# A nanobody against a colicin-like immunity protein

How do you cover a greasy patch on a protein while satisfying the charges around it? That is the problem posed by our target, a self-protective colicin-like immunity protein from Nocardiopsaceae. Its helices expose leucine and valine beside serine, glutamate and lysine, and a nearby loop carries aspartates. Every effect on binding described here comes from a computed assessment of a modelled complex, with no experiment behind either.

Here is the target: MSSAPVAPYVELCRQFVRGGMTASCFESLFLVMYKSEMRELESHYSDMAELFWAVDAYCPDPDIRDSSDLDEEQLRSAARGFVEAVQGEV

And here is the starting nanobody: QVQLQESGGGLVQAGGSLRLSCAASGRTFSLEVIGWFRKAPGKEREFVAAIEWDSPPDYYADSVKGRFAFSRDNAKNTVYLQMNSLKPEDTAVYYCVAFDFDKRKHKHKGFEFYWGQGTQVTVSS

This is the structural model for those sequences.
């Protein structure tokens, strides 16, 4: 059985990757879900943590972004990687 | 401090309609995103709909596209979720959420989000 706890995150990532959602909206919805999450995500814990790191590192303003921050395309790439990692394990 | 108050929930027969309201009050820096989430017993909390305050478009979960419509009244600081063609699967507590952060803050360390208390929607078959 694929992990039901991560399915809502996969849905958000897919919408963002295919251009159906702005990076700002994706970041906001992801953070609300992730910081409100109370369940253990056993089989996908590392995938979720990696995606969270990318969202946390995203900085939309190029004037204050430093070398450790991500731009929108790098964030989209991280979201795509998450979807691939979760789907590849199903 | 931002406070959100949902209203408009209730009991409705399948195929019916409801309109949820989420009224925001209090002081804010900037409202970027306003959204609706729902939680049904035995299911994960899931995203339903969201808008960006100053920009189209609206965003919807695939399960509600074409049936739910988001709108807002800036003068009243209120957003609405029109729910049509309701199904028993839509039964849940619906929560609105507002995401408030300073866009100039590095790495979003100053952002805050606020949940409403929730409003029950029950769709009978």

Residues are numbered sequentially along each chain, without an antibody numbering scheme. Substitutions are always in the binder, and each variant is made from, and compared with, the current lead. We begin with the starting nanobody, which the modelling cannot place reliably on the target.

## The CDR3 loop

The first variant changes Phe99 to Leu and Phe111 to Leu, so far positions without known contacts. Carrying these substitutions, the binder is predicted to bind much like the current lead. Leu99 settles on the target's Ser28 and Val32, and Leu111 on its Leu31. We glimpse a possible site, but keep the starting sequence.

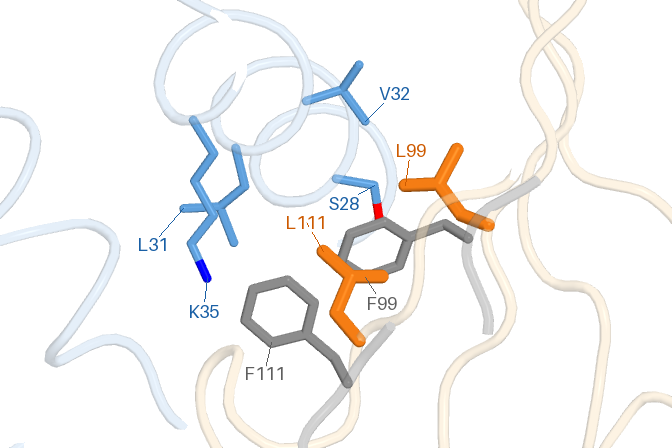
Phe99 to Leu and Phe111 to Leu with target Ser28, Leu31, Val32 and Lys35; in all close-ups, old side chains are gray, new ones orange and target residues blue. The close-ups each come from a single predicted structure, whose polar contacts are dashed; a bond that most other predictions lack is treated as absent in the text.

Now, when it comes to Phe99 to Tyr with Arg104 to Asn, predicted binding stays about where it was. Adding a hydroxyl and removing a charge leaves the binder's position uncertain.

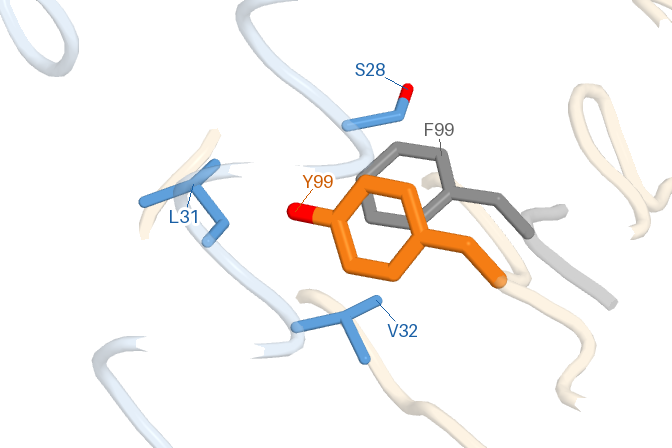
Phe99 to Tyr, with target Ser28, Leu31 and Val32.

Next, His106 to Phe and Phe113 to His swap two rings. This leaves modelled binding essentially as it is, and no dependable arrangement emerges.

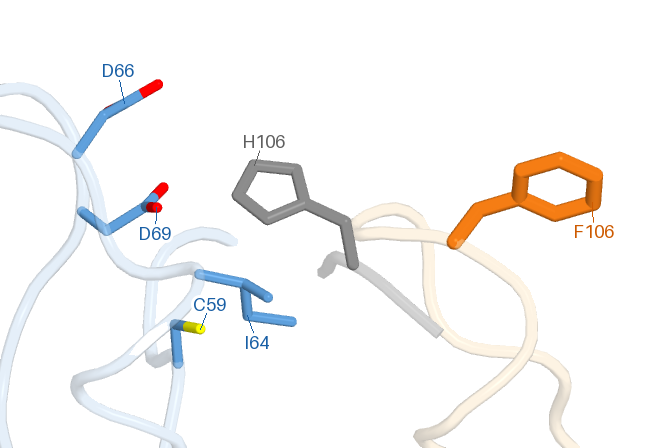
His106 to Phe, with target Cys59, Ile64, Asp66 and Asp69.

Take Phe101 to Tyr with His106 to Lys. The complex is likely no different in strength from that of the current lead. Lysine can pair with acidic groups, but the docking is too uncertain to name a partner.

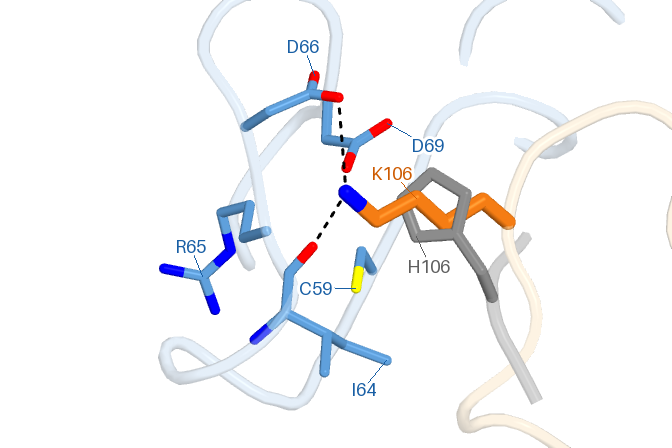
His106 to Lys, with target Ile64, Arg65, Asp66 and Asp69.

What about His106 to Tyr with Phe113 to Gln? The prediction is affinity-neutral. Both new side chains can form hydrogen bonds, yet the binder remains unsettled.

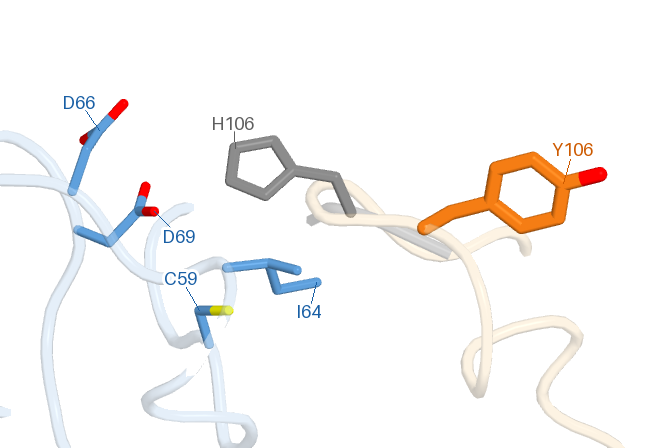
His106 to Tyr, with target Cys59, Ile64, Asp66 and Asp69.

Arg104 to Met and His106 to Ile make the loop greasier. Relative to the current lead, they are likely neutral for binding, and again give no trustworthy contacts.

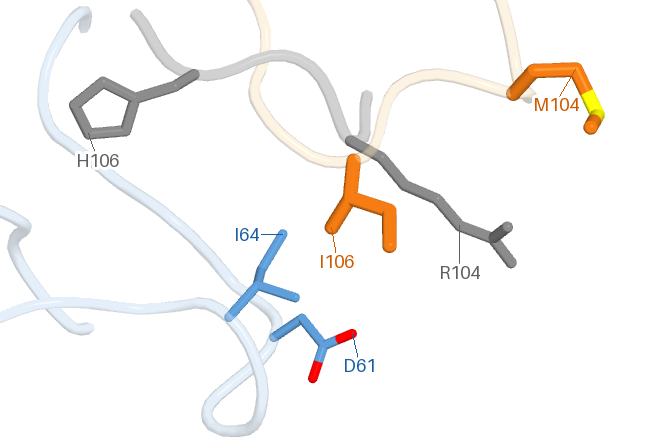
Arg104 to Met and His106 to Ile, with target Asp61 and Ile64 and the old binder overlaid on the new pose.

Carrying Phe99 to Lys and Lys105 to Arg, the binder gains positive charge and is expected to bind about as before. Its placement is still unresolved, so these ties say little about what each position prefers.

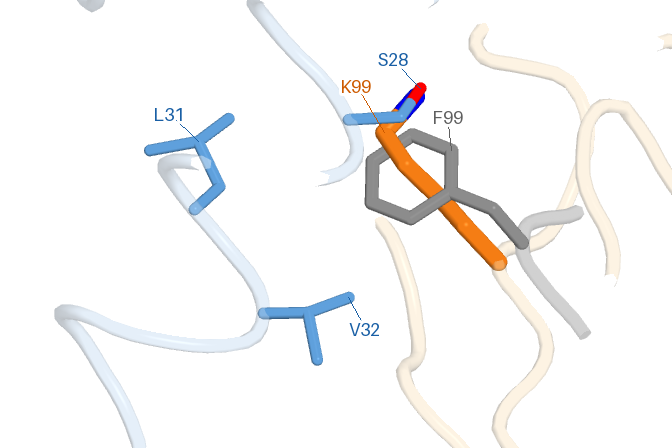
Phe99 to Lys, with target Ser28, Leu31 and Val32.

## CDR2 and the flanks of CDR3

In CDR2, we meet Glu52 to Thr with Tyr59 to Arg, neither old residue having an established partner. Here predicted binding gets worse. With no reliable structure before or after, contacts cannot tell us why, and the starting sequence stays.

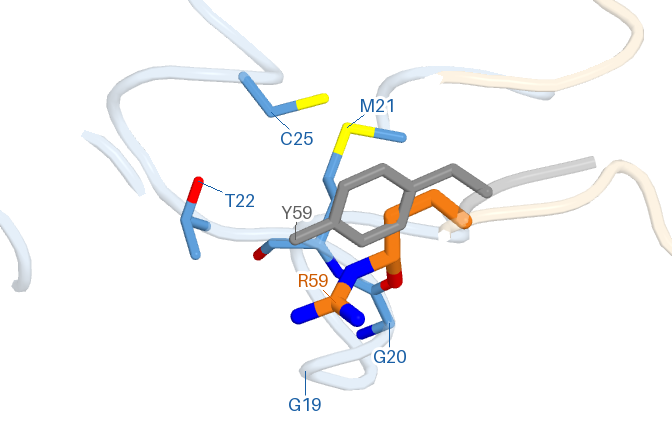
Tyr59 to Arg, with target Gly20, Met21, Thr22 and Cys25.

The next variant pairs Tyr59 to Ser with Phe113 to Thr, replacing two rings whose contacts are unknown. This greatly strengthens predicted binding and becomes the current lead. The binder now has a defined position: Thr113 rests on the target's Leu31 and Val32, while Ser59 just grazes its Gly20, Met21 and Cys25.

Perhaps removing bulk lets the surfaces meet. That would fit the lack of gain with the larger Arg at 59, or His and Gln at 113, but we cannot divide the credit between the two substitutions.

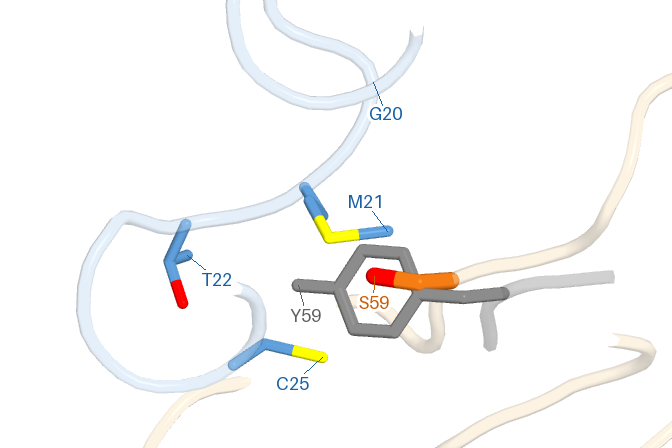
Tyr59 to Ser, with target Gly20, Met21, Thr22 and Cys25.

Now consider Phe101 to Arg and His106 to Arg, where neither old side chain touches the target consistently. The resulting complex is likely tighter, and we carry both forward. Arg101 forms a salt bridge with the target's Glu27, while Arg106 only brushes its Ile64. Elsewhere, binder Lys107 pairs with target Asp66, and the backbone of binder Tyr60 hydrogen-bonds to target Gln15. Matching positive charges to acidic residues is a plausible explanation, though neither arginine is tested alone.

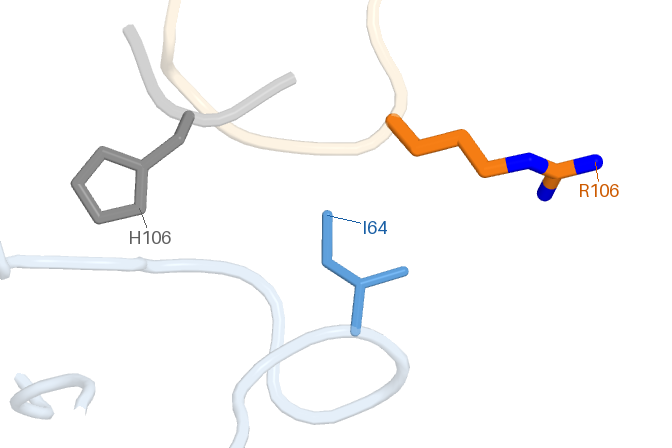
His106 to Arg, with target Ile64 and the old binder overlaid on the new pose.

## The target helix from Ser24 to Lys35

Next come Phe99 to Leu and Phe111 to Ser. Phe99 lies against the target's Ser28 and Leu31, and Phe111 against its Leu31 and Lys35. The prediction is affinity-reducing, so the current lead stands.

Leu99 keeps both contacts, but Ser111 gives up Leu31 and scarcely reaches Lys35. The Tyr60 and Lys107 interactions we just gained disappear, as does a hydrogen bond from binder His108 to the backbone of target Asp56. The likelier cause is position 111, where serine seems too small to cover the helix.

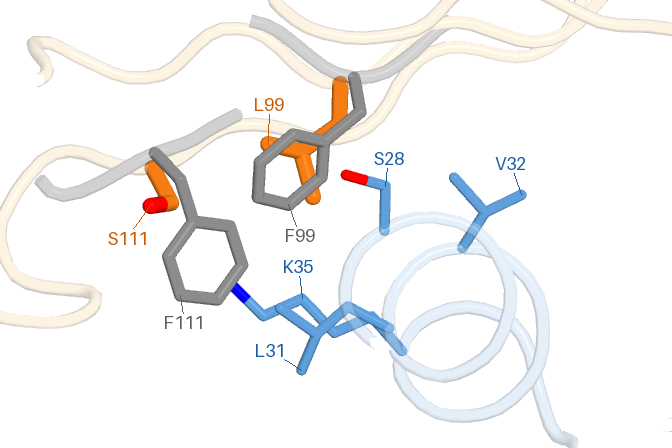
Phe99 to Leu and Phe111 to Ser, with target Ser28, Leu31, Val32 and Lys35.

Another variant combines Glu32 to Asp, in CDR1, with Phe99 to Gln. Glu32 hydrogen-bonds to the target's Ser24 but sits near the like charge of its Glu27; Phe99 still covers Ser28 and Leu31. The pair is likely neutral for binding and is not retained.

The shorter Asp32 withdraws from both the bond and the repulsion. Gln99 lets go of Leu31, but packs against Ser28 and hydrogen-bonds to it. The same Tyr60, Lys107 and His108 interactions vanish, while binder Lys107 finds target Asp56 and His108 finds target Lys35 and Phe52. Gains and losses may simply cancel.

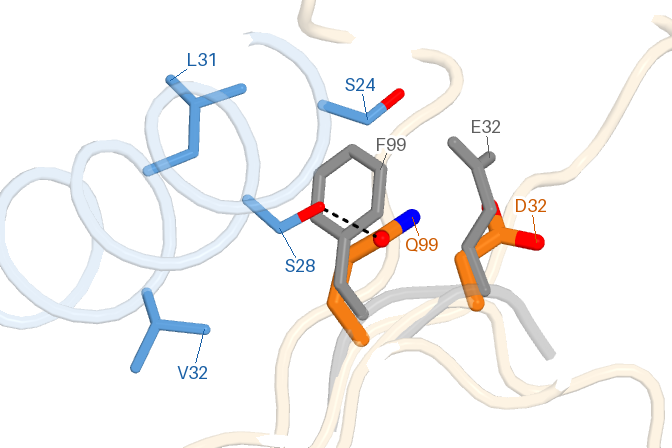
Glu32 to Asp and Phe99 to Gln, with target Ser24, Ser28, Leu31 and Val32.

Now we turn to Val33 to Leu with Phe111 to Tyr. Val33 touches only the target's Ser28, and Phe111 lies across its Leu31 and Lys35. Carrying these substitutions, the binder is predicted to bind better, and it becomes the current lead.

Leu33 extends to the target's Cys25 and Leu29 as well as Ser28. Tyr111 preserves the ring's packing and adds a hydrogen bond to Lys35. Binder Phe47 also meets target Gln15. There are costs: binder Glu52 loses packing on target Thr22 and a bond to the Cys25 backbone, while binder Asp62 and Lys65 approach like charges at target Glu11 and Arg18. Fuller packing and the added bond probably outweigh these, though either substitution could dominate.

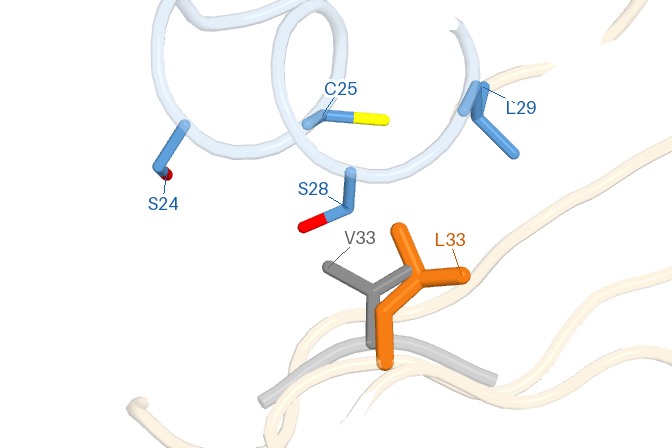
Val33 to Leu, with target Ser24, Cys25, Ser28 and Leu29.

## The target's loops and the helix between them

Our next pair is Ser59 to Phe and Lys107 to Ile. Ser59 only skims the target near Met21. Lys107 forms salt bridges with the target's Asp66 and Asp69, packs on Ile64 and Asp69, and hydrogen-bonds to the Ile64 backbone. With this pair, predicted binding gets worse, and we keep the current lead.

Phe59 packs against the target's Met21, Thr22 and Cys25. Ile107 leaves the acidic loop for the target's Leu31, Phe52 and Asp56, and binder Phe47 and Trp115 each lose an interaction. The new packing apparently cannot repay the lost salt bridges, although a ring at 59 may also be unwelcome.

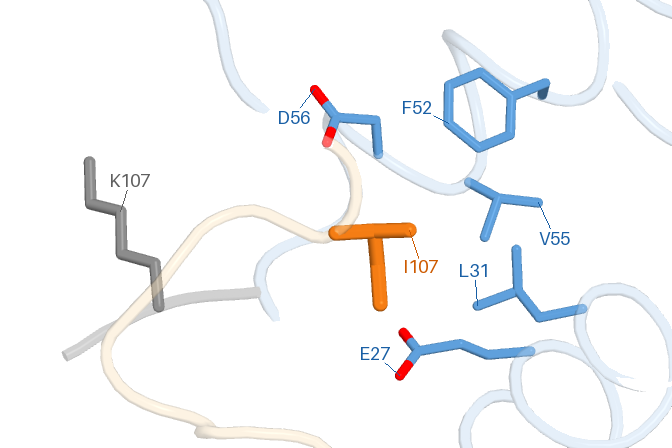
Lys107 to Ile, with target Leu31, Phe52, Val55 and Asp56 and the old binder overlaid on the new pose.

Then we have Arg106 to Asn and Thr113 to Leu. Arg106 now rests on the target's Ile64, and Thr113 on its Leu31 and Val32. These substitutions sharply weaken modelled binding and are dropped.

Asn106 hardly reaches Ile64, and Leu113 shifts from Leu31 toward the target's Lys35 while keeping Val32. Binder Phe47 loses target Gln15. Crowding at 113 or lost charge near the acidic loop could contribute, but these modest contact changes do not fully explain so large a fall.

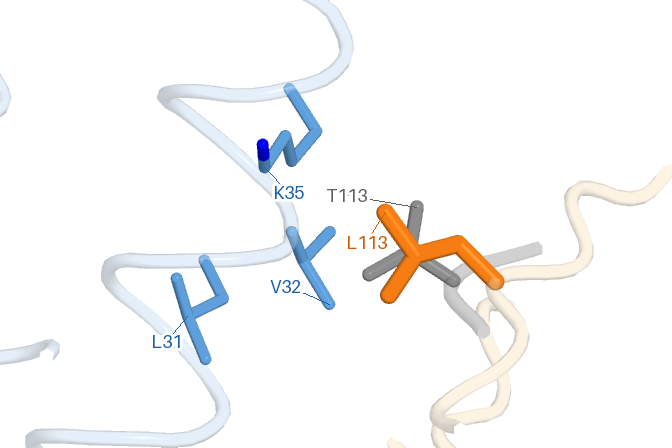
Thr113 to Leu, with target Leu31, Val32 and Lys35.

Consider Leu33 to Gln with Ala50 to Met. Leu33 covers the target's Cys25, Ser28 and Leu29, and Ala50 also touches Leu29. This complex is likely far looser than that of the current lead, which we keep.

Gln33 trades its packing for hydrogen bonds to the target's Ser24 and Ser28, while Met50 packs on Cys25 and Leu29. Despite some new contacts, binder Arg45, Phe47 and Val97 lose interactions with target Ser36, Gln15 and Val32, respectively. Polar bonds seem a poor substitute for nonpolar cover here, and the long methionine may also displace the binder.

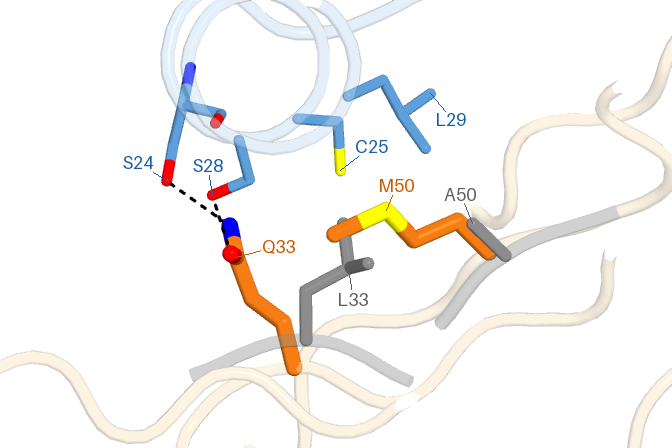
Leu33 to Gln and Ala50 to Met, with target Ser24, Cys25, Ser28 and Leu29.

Next are Ser59 to Gly and Tyr111 to Trp. Ser59 makes its glancing contacts, while Tyr111 packs on the target's Leu31 and Lys35 and hydrogen-bonds to the latter. The prediction is strongly affinity-reducing, so neither is kept.

Gly59 has no consistent contact, and Trp111 keeps the packing without the hydrogen bond. Binder Phe47 again loses target Gln15. The missing bond alone seems insufficient, since Phe111 lacked it too. Tryptophan's bulk or glycine's flexibility may matter, but the contacts do not settle it.

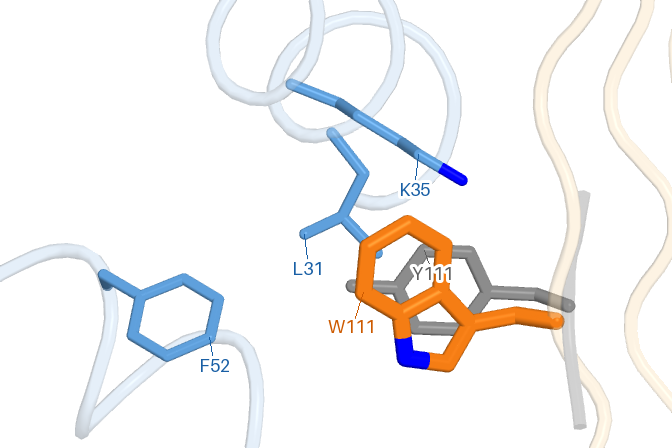
Tyr111 to Trp, with target Leu31, Lys35 and Phe52.

Take Leu33 to Asn with Arg101 to Tyr. Leu33 covers the target's Cys25, Ser28 and Leu29, and Arg101 pairs with its Glu27. Relative to the current lead, this is likely very detrimental to binding. The binder can no longer be placed reliably, plausibly because a nonpolar contact and a salt bridge go at once.

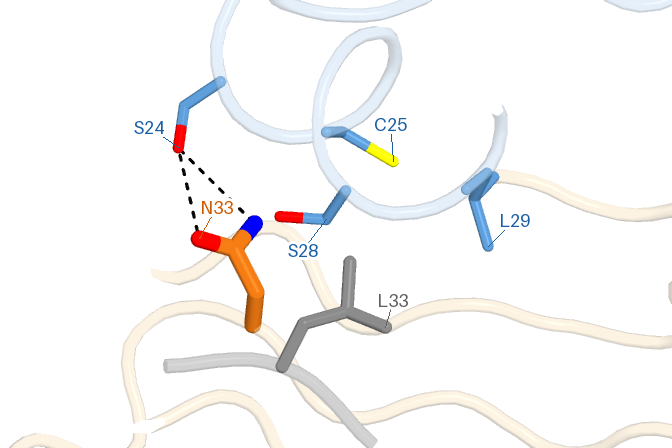
Leu33 to Asn, with target Ser24, Cys25, Ser28 and Leu29.

## The whole interface

The best design overall carries Val33 to Leu, Tyr59 to Ser, Phe101 to Arg, His106 to Arg, Phe111 to Tyr and Phe113 to Thr. It is predicted to bind far better than the start, with moderate confidence in the modelled interface.

Here is its sequence: QVQLQESGGGLVQAGGSLRLSCAASGRTFSLELIGWFRKAPGKEREFVAAIEWDSPPDSYADSVKGRFAFSRDNAKNTVYLQMNSLKPEDTAVYYCVAFDRDKRKRKHKGYETYWGQGTQVTVSS

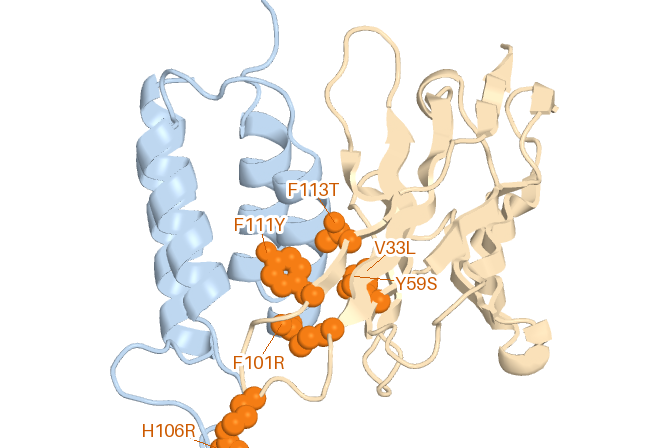
The whole final complex, with the target pale blue, the binder pale orange and side chains that differ from the start as orange spheres.

So what does this target want? The predictions favor covering its helix from Cys25 to Lys35: leucine at binder position 33, a compact threonine at 113, and tyrosine at 111 to pack and hydrogen-bond. Phe99 adds cover, although that position appears more tolerant. The binder's unchanged framework contributes too, with Phe37 and Phe47 on target Leu29, Trp115 on target Val32, and Glu44 and Arg45 paired with target Arg39 and Glu37.

Around that core, the predictions favor positive side chains: Arg101 for the target's Glu27, Lys107 for its Asp66 and Asp69, and Arg106 beside its Ile64. At binder position 59, they favor serine.

Because substitutions come in pairs, the warnings are provisional. The predictions argue against polar amides at binder position 33, serine or tryptophan at 111, extra bulk at 50, 59 or 113, glycine at 59, and giving up the positive charges that face the target's acidic residues.